# Reading an Interface Edit by Edit: A Nanobody Against a DUF1330 Domain Protein

The target is a DUF1330 domain-containing protein from *Candidatus Pelagibacter* sp., possibly a single domain of it. The binder is a nanobody of 113 residues, numbered sequentially along the chain.

Target sequence: MTKGYMVADLHVRDKEGLEKFRKMAKPILEEYGGKALVRTPNAEAREGKKTGVVVVIEFESMDQARKCYELEAYQVAKAVRDKACDTDLFLAEGV

Starting nanobody sequence: QVQLQESGGGLVQPGGSLRLSCAASGTTSRANYMGWYRQAPGKERELVASILGYDIKVYAESVEGRFTISRDNVKNTLYLQMNSLKPEDTAMYYCRDLFTQSWGQGTQVTVSS

The predicted pose of the binder on its target:
Amino acid sequence: MTKGYMVADLHVRDKEGLEKFRKMAKPILEEYGGKALVRTPNAEAREGKKTGVVVVIEFESMDQARKCYELEAYQVAKAVRDKACDTDLFLAEGV
Amino acid sequence: QVQLQESGGGLVQPGGSLRLSCAASGTTSRANYMGWYRQAPGKERELVASILGYDIKVYAESVEGRFTISRDNVKNTLYLQMNSLKPEDTAMYYCRDLFTQSWGQGTQVTVSS
């Protein structure tokens, strides 16, 4: 069974707002089995545009990643994050 | 599945106060991931206040400073204290569990000028 991944690049405008989002989102991610594999403001940019805070969260499946993202509780937390960050976020199936 | 029952609505004059209650049954430790929504006639349901995570509270701009969301973990009951009520607050108010996404039946709040 292939894993699902939530991959994000967050360009932070408001550090306190991002921390509020992280506290809101943590129990939601845990409910769906999300495991943070990467969370760093210090990614090494080798090619392409400059990155912000790089996040990779692993789920047991794409279905779990989708359910987590689509949950109303997550969407309310996302609204707080969006005020604090410019976010590129993707769900991707692993190999 | 959680079942939700709202109460405490009614008719009140502008500037008055009401306290809404939402009793939850079948609810697990996620009772603190809950929200109050409202729907005025001819409008879409909108989020008014929510509790997310441990003691994190989020309010719509239109009610901030006037409404307070809280919970009683022993009674498994969510509250919305509504102060300084305005005619614009007239709506059906709904409790929602943000994990199960279940809705209550609603309680009417009417603020008459």
């Amino acid at each position: 069974m292939t894993k699902g991944y939530m991959v994000a690049d967050l360009h932070v405008r408001d550090k306190e707002g991002l921390e509020k989002f992280r506290k809101m989102a943590k129990p939601i991610l845990e409910e769906y089995g999300g495991k943070a594999l990467v969370r760093t403001p210090n990614a090494e940019a080798r090619e392409g545009k400059k990155t912000g805070v790089v996040v990779v969260i692993e789920f047991e499946s794409m279905d779990q990643a989708r359910k987590c993202y689509e949950l109303e509780a997550y969407q309310v937390a996302k609204a707080v994050r969006d005020k604090a960050c410019d976010t590129d976020l993707f769900l991707a199936e692993g190999v | 599945q959680v079942q939700l029952q709202e109460s405490g609505g009614g008719l009140v004059q502008p500037g008055g106060s009401l306290r809404l209650s939402c009793a939850a049954s079948g609810t697990t430790s996620r009772a603190n991931y809950m929200g109050w929504y409202r729907q005025a006639p001819g409008k879409e349901r909108e989020l008014v206040a929510s509790i997310l995570g441990y003691d994190i509270k989020v309010y719509a701009e239109s009610v901030e400073g006037r409404f307070t969301i809280s919970r009683d973990n022993v009674k498994n009951t969510l509250y919305l204290q509504m102060n300084s009520l305005k005619p614009e607050d007239t709506a059906m108010y709904y409790c929602r569990d943000l994990f199960t996404q279940s809705w209550g039946q609603g309680t009417q709040v009417t603020v008459s000028s």

Structures and outcomes alike are computed here, not measured, so experiments could tell a different story.

The site lies mostly on helices of the target. One stretch holds K20, K23, M24, P27, I28 and E31; another holds E70, E72, A73, V76, A77 and V80, with L71 in a loop. The surface is therefore mixed: a greasy middle of M24, I28, A73 and V76, lysines at K20 and K23, and acids at E31, E70 and E72.

In the starting model, the binder's CDR1 supplies R30, in a salt bridge with the target's E31, and Y33, which hydrogen-bonds to the backbone of M24 and packs against P27, I28 and A73. CDR2 places L52 and I56 over M24 and its neighbours. CDR3 brings R96, which pairs with E72, along with L98, F99 and Q101. Framework residues Y37 and L47 reach E72 and V76.

Each variant below is compared with the incumbent, the best design so far.

## 1. Q101E

The edit Q101E, in CDR3, gives a variant that outperforms the incumbent in silico, and it becomes the new incumbent. The Q101 side chain hydrogen-bonds to the backbone of the target's E72 and packs against L71 and E72. E101 keeps all of this, but its negative charge now sits close to the like-charged E72. That should count against it, so the contacts do not explain the gain.

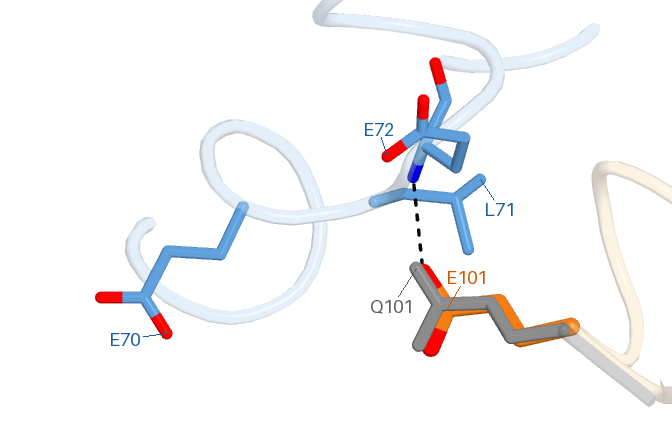
Q101E beside the target's E70, L71 and E72, with the old side chain in gray, the new one in orange and the target's residues in blue. Each close-up shows one of several predicted models, with close polar atoms joined by dashes; the text counts only contacts that most of the models share.

## 2. R30N

Next comes R30N, in CDR1. This variant is expected to reduce affinity, and the incumbent stays. R30 forms a salt bridge with the target's E31, whereas N30 makes no lasting contact with the target. Elsewhere, the binder's L52 gains packing on V76, which does not make up the difference. The likely reason is charge: asparagine is neutral and cannot pair with E31 as arginine does.

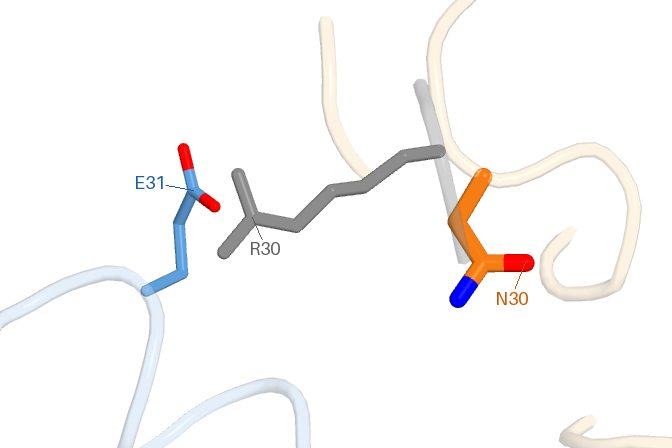
R30N beside the target's E31.

## 3. S50T

The edit S50T, in CDR2, leaves the prediction essentially unchanged: the variant performs on a par with the incumbent, which is retained. S50 only grazes the target's V76, while T50 packs against it. Threonine's extra methyl group probably adds too little buried surface at this spot to matter.

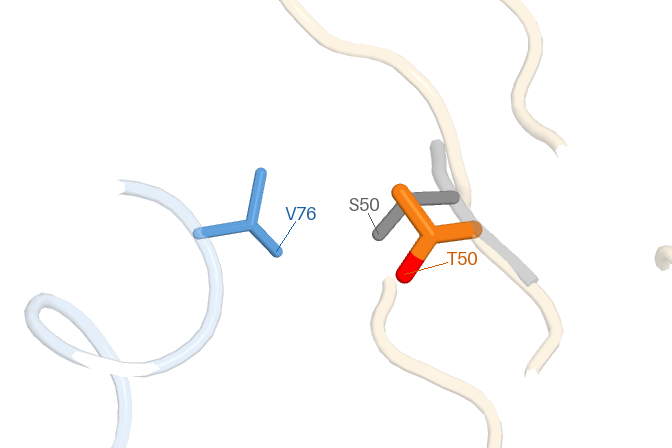
S50T beside the target's V76.

## 4. F99L

With F99L, in CDR3, the variant underperforms the incumbent in silico by a wide margin and is dropped. F99 packs against four target residues: I28, E31, L71 and A73. For L99 the model settles on no reliable placement, so there are no new contacts to compare. Leucine is shorter than phenylalanine and may not span the same patch, though that remains a guess.

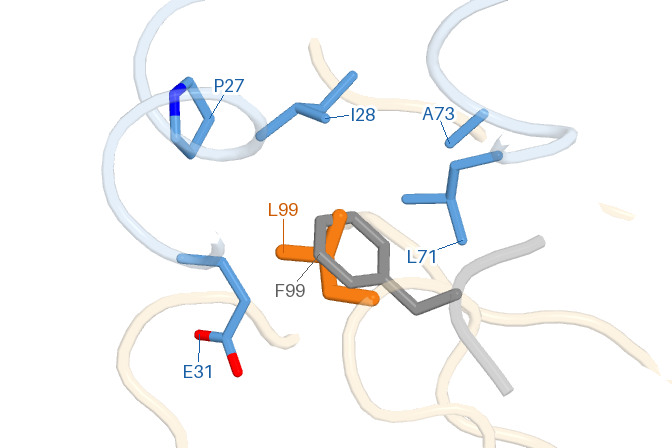
F99L beside the target's P27, I28, E31, L71 and A73.

## 5. R96P

R96P, also in CDR3, is expected to reduce affinity, and the incumbent remains in place. R96 packs against the target's E72 and forms a salt bridge with it. P96 keeps no stable contact with the target. Proline carries no charge, so the loss of the pairing with E72 is the probable cause.

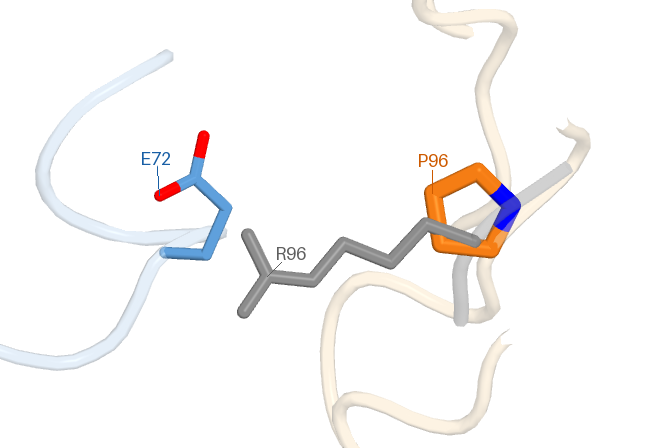
R96P beside the target's E72.

## 6. E101G

The edit E101G returns to the position changed in the first variant. It is expected to reduce affinity greatly, and the incumbent keeps its E101. That side chain packs against the target's L71 and E72 and hydrogen-bonds to the backbone of E72; G101 holds no steady contact. The binder's Y37 also loses its packing on E72. Glycine has no side chain with which to make these contacts, which plausibly accounts for the drop.

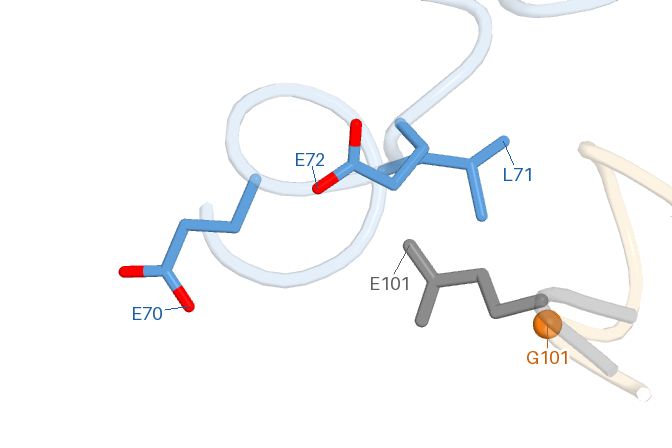
E101G beside the target's E70, L71 and E72.

## 7. I56L, K57T and F99M

Three edits arrive together: I56L and K57T in CDR2, and F99M in CDR3. The variant outperforms the incumbent in silico, and all three are carried forward.

I56 packs against the target's K20, K23 and M24; L56 keeps K23 and M24. K57 merely skims K20, while T57 hydrogen-bonds to K20 through its own backbone. M99 retains the packing on I28, E31 and L71 but gives up A73. The binder's L52 also gains packing on V76. Removing a lysine that sits near the target's own lysine may ease some repulsion, but the benefit cannot be divided among the three edits.

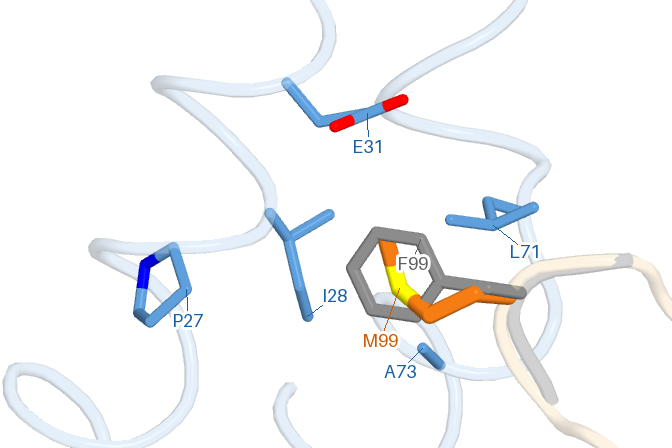
F99M, one of the three edits, beside the target's P27, I28, E31, L71 and A73.

## 8. V58M

V58M, in CDR2, underperforms the incumbent by a large margin in silico, so V58 stays. The contact list alone would suggest otherwise: V58 packs against the target's V80, and M58 packs against both V76 and V80. Methionine is larger than valine, and the extra bulk may be poorly accommodated here, a cost that a list of contacts would not reveal.

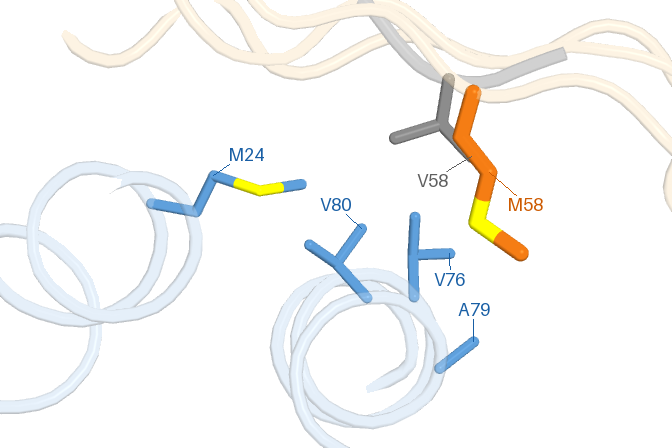
V58M beside the target's M24, V76, A79 and V80.

## 9. L56V

The edit L56V, in CDR2, is expected to reduce affinity, and the incumbent keeps L56. Leucine packs against the target's K23 and M24; valine holds M24 but exchanges K23 for K20. Both side chains are greasy, so size is the plainer difference: the shorter valine probably covers this edge of the site less well.

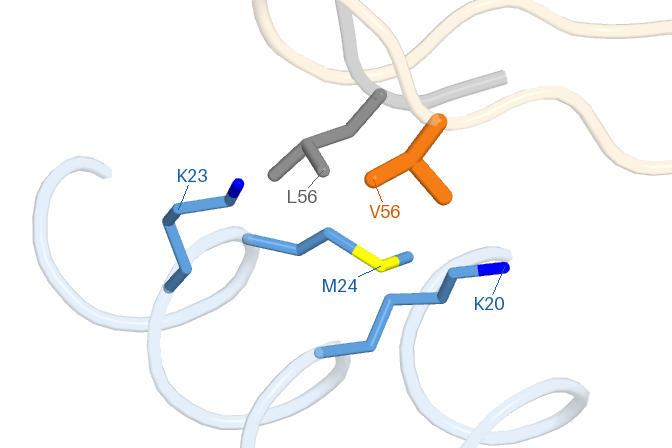
L56V beside the target's K20, K23 and M24.

## 10. L52P

In the middle of the CDR2 contact, L52P gives a variant expected to reduce affinity greatly, and it is not kept. L52 packs against the target's M24, V76 and A77. P52 touches only M24. Proline's side chain is smaller and less flexible than leucine's, which likely leaves the greasy surface around V76 and A77 uncovered.

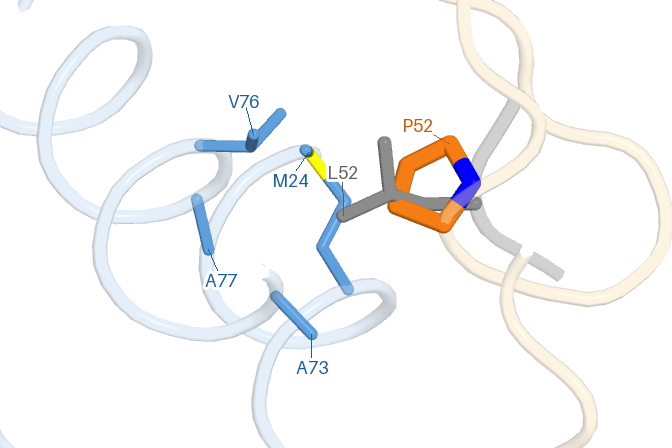
L52P beside the target's M24, A73, V76 and A77.

## 11. L98F

L98F, in CDR3, underperforms the incumbent heavily in silico, and L98 remains. Leucine packs against the target's E72 and A73, and its backbone hydrogen-bonds with the backbone of A73. F98 preserves all of that and adds packing on V76. Nothing visible has been lost, so the contacts do not account for the result. Crowding by the larger aromatic ring is a reasonable suspicion.

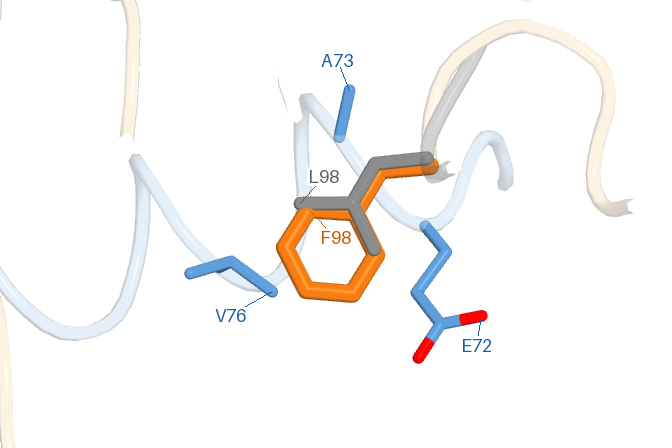
L98F beside the target's E72, A73 and V76.

## 12. E101R

The edit E101R reverses the charge at position 101. The variant is expected to reduce affinity greatly, and the incumbent stands. E101 packs against the target's L71 and E72 and hydrogen-bonds to the backbone of E72. R101 shifts to E70, packing there and hydrogen-bonding to its backbone. A positive charge among acids might seem welcome, but arginine's much larger side chain apparently cannot keep the original contacts.

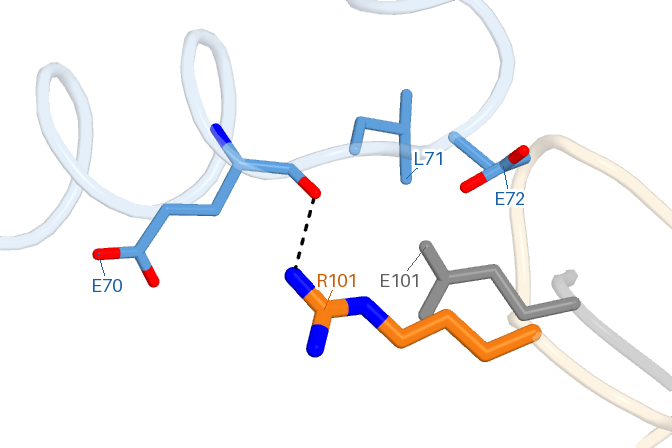
E101R beside the target's E70, L71 and E72.

## 13. A31G, V58I and E101G

This variant combines A31G in CDR1, V58I in CDR2 and E101G in CDR3. It underperforms the incumbent by a large margin in silico, and none of the edits is kept.

Position 31 has no steady target contact before or after. V58 packs against the target's V80, while I58 reaches M24 and V76 as well. G101 loses the packing on L71 and E72 and the hydrogen bond to the backbone of E72. The binder's R30 gains packing on E31. E101G alone was strongly unfavorable in an earlier incumbent, so the missing side chain may again dominate, but the effects of A31G and V58I cannot be separated.

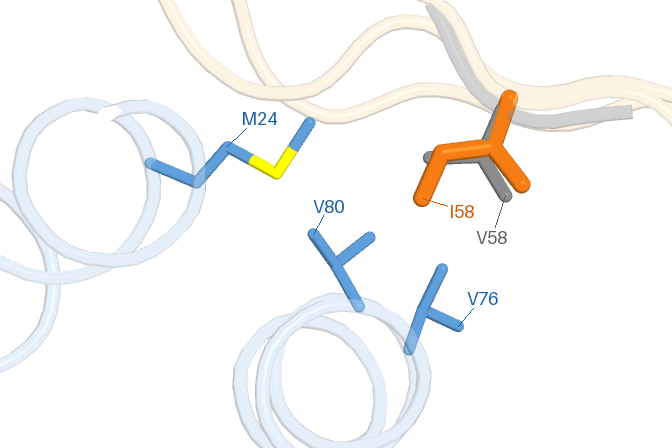
V58I, one of the three edits, beside the target's M24, V76 and V80.

## 14. T57M, L98Y and M99W

Here T57M in CDR2 joins L98Y and M99W in CDR3. The variant is expected to reduce affinity greatly, and the incumbent is unchanged.

In the incumbent, T57 hydrogen-bonds to the target's K20 through its backbone, L98 packs against E72 and A73 and shares a backbone-to-backbone hydrogen bond with A73, and M99 packs against I28, E31 and L71. The model gives no dependable placement for any of the three replacements. All are bulkier than the residues they replace, which may disrupt the fit, but no single edit can be held responsible.

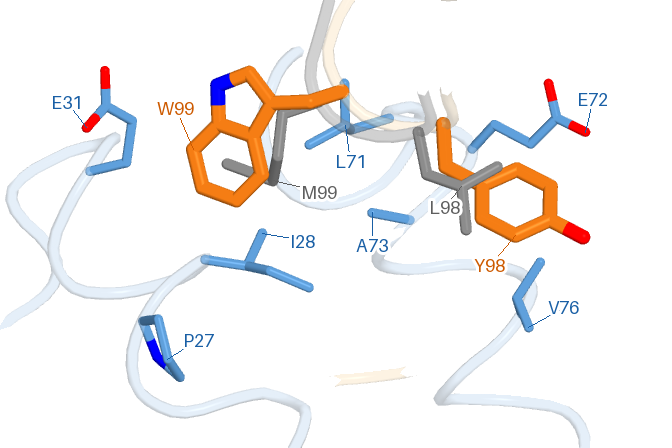
L98Y and M99W beside the target's P27, I28, E31, L71, E72, A73 and V76.

## 15. M99Y

M99Y, in CDR3, underperforms the incumbent in silico, and M99 is retained. Methionine packs against the target's I28, E31 and L71; tyrosine keeps E31 and L71 but loses I28. Neighbours suffer too: the binder's Y33 loses its hydrogen bond to the backbone of M24, and L52 loses its packing on V76. Tyrosine's polar hydroxyl may suit this partly greasy patch less well than methionine does.

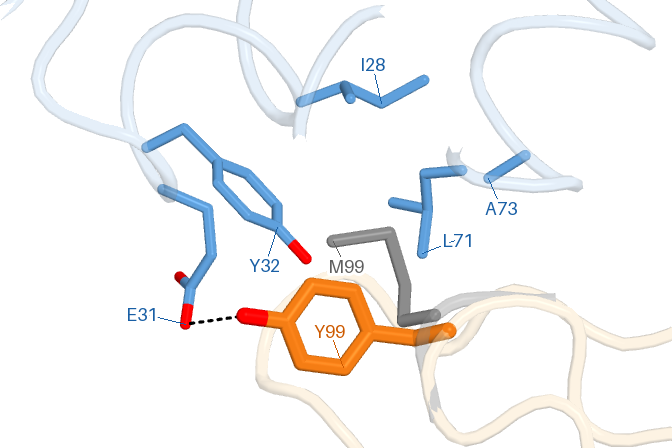
M99Y beside the target's I28, E31, Y32, L71 and A73.

## 16. E101K

The edit E101K puts a lysine where the glutamate sits. The variant is expected to reduce affinity greatly, so E101 stays. All of its contacts disappear: the packing on the target's L71 and E72, and the hydrogen bond to the backbone of E72. K101 finds no steady replacement, although the binder's V58 gains packing on V76. Lysine's long, flexible side chain probably does not settle here, despite the acids nearby.

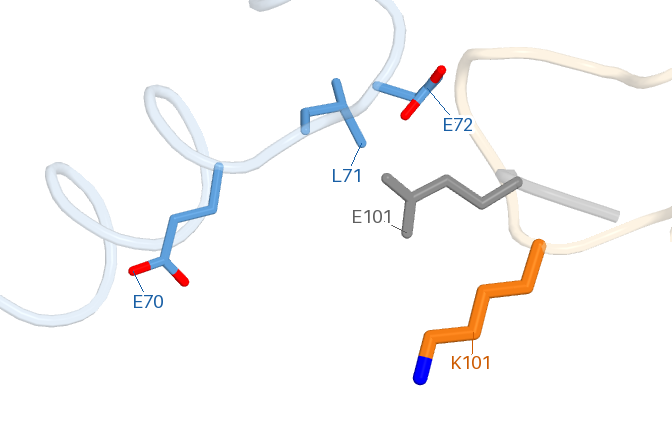
E101K beside the target's E70, L71 and E72.

## 17. L52M

L52M, in CDR2, outperforms the incumbent in silico and becomes the new incumbent. L52 packs against the target's M24, V76 and A77. M52 keeps all three and adds A73. Methionine is greasy like leucine but longer and more flexible, which likely helps it cover more of this surface.

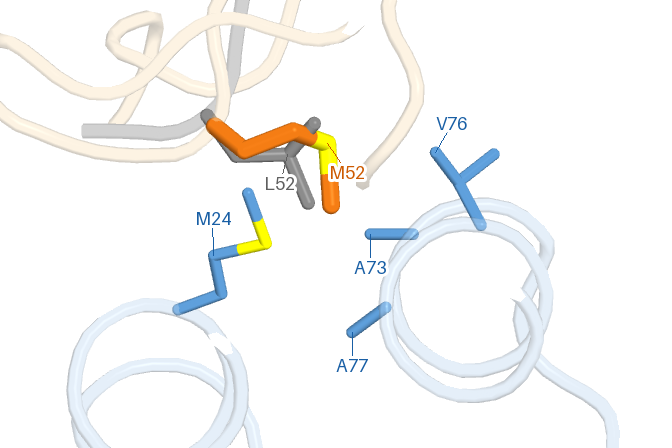
L52M beside the target's M24, A73, V76 and A77.

## 18. L98F

L98F is tried again, now alongside M52. The variant is expected to reduce affinity, this time by a plain rather than a large margin, and L98 stays. L98 packs against the target's A73 and shares a backbone-to-backbone hydrogen bond with it. F98 keeps both and adds E72 and V76, while the binder's V58 loses its packing on M24. As before, the bulk of the ring may disturb the surrounding fit.

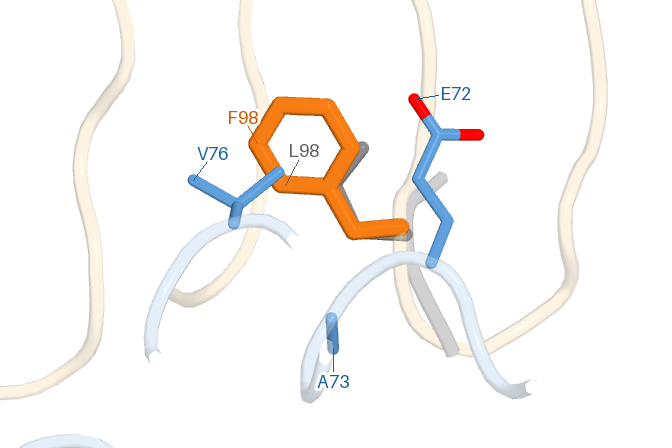
L98F beside the target's E72, A73 and V76.

## The resulting design

The best design is the incumbent from variant 17, carrying I56L, K57T, F99M, Q101E and L52M. It outperforms the starting nanobody by a large margin in silico.

Final nanobody sequence: QVQLQESGGGLVQPGGSLRLSCAASGTTSRANYMGWYRQAPGKERELVASIMGYDLTVYAESVEGRFTISRDNVKNTLYLQMNSLKPEDTAMYYCRDLMTESWGQGTQVTVSS

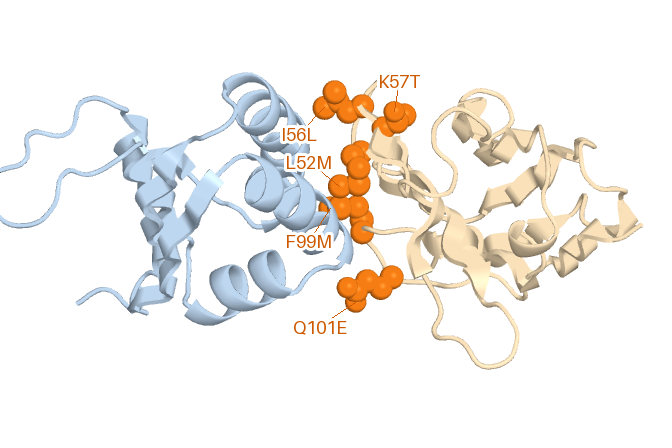
The whole final complex, with the target in pale blue, the binder in pale orange, and the side chains that differ from the start as orange spheres.

## What this target wants from a binder

The predictions favor a greasy CDR2 surface over the target's M24, A73, V76 and A77. At position 52, methionine is preferred to leucine, and proline is to be avoided. Position 56 favors leucine over valine. Position 58 favors valine: methionine scores poorly despite extra contacts, and isoleucine was seen only in a mixed variant. Position 57 accepts threonine, though its share of the gain is unknown. Position 50 tolerates serine or threonine.

In CDR3, position 96 calls for a positive charge to pair with the target's E72, which proline cannot supply. Position 98 favors leucine, with phenylalanine disfavored in two backgrounds. Position 99 seems to need a long, greasy side chain. Methionine entered in a group, so its advantage over phenylalanine is not isolated, but leucine and tyrosine both fall short in their own backgrounds. Position 101 favors glutamate, then glutamine; glycine, lysine and arginine are all strongly disfavored. Attraction to nearby acids is evidently not enough there.

In CDR1, arginine at position 30 is preferred to asparagine, although its salt bridge with E31 is absent from the final model's main contacts. Y33, Y37 and L47 contribute contacts throughout but were never varied, so their importance is inferred from the model alone.

The broader lesson is that extra contacts do not guarantee a better prediction. Fit, charge and the state of neighbouring residues need to be read together.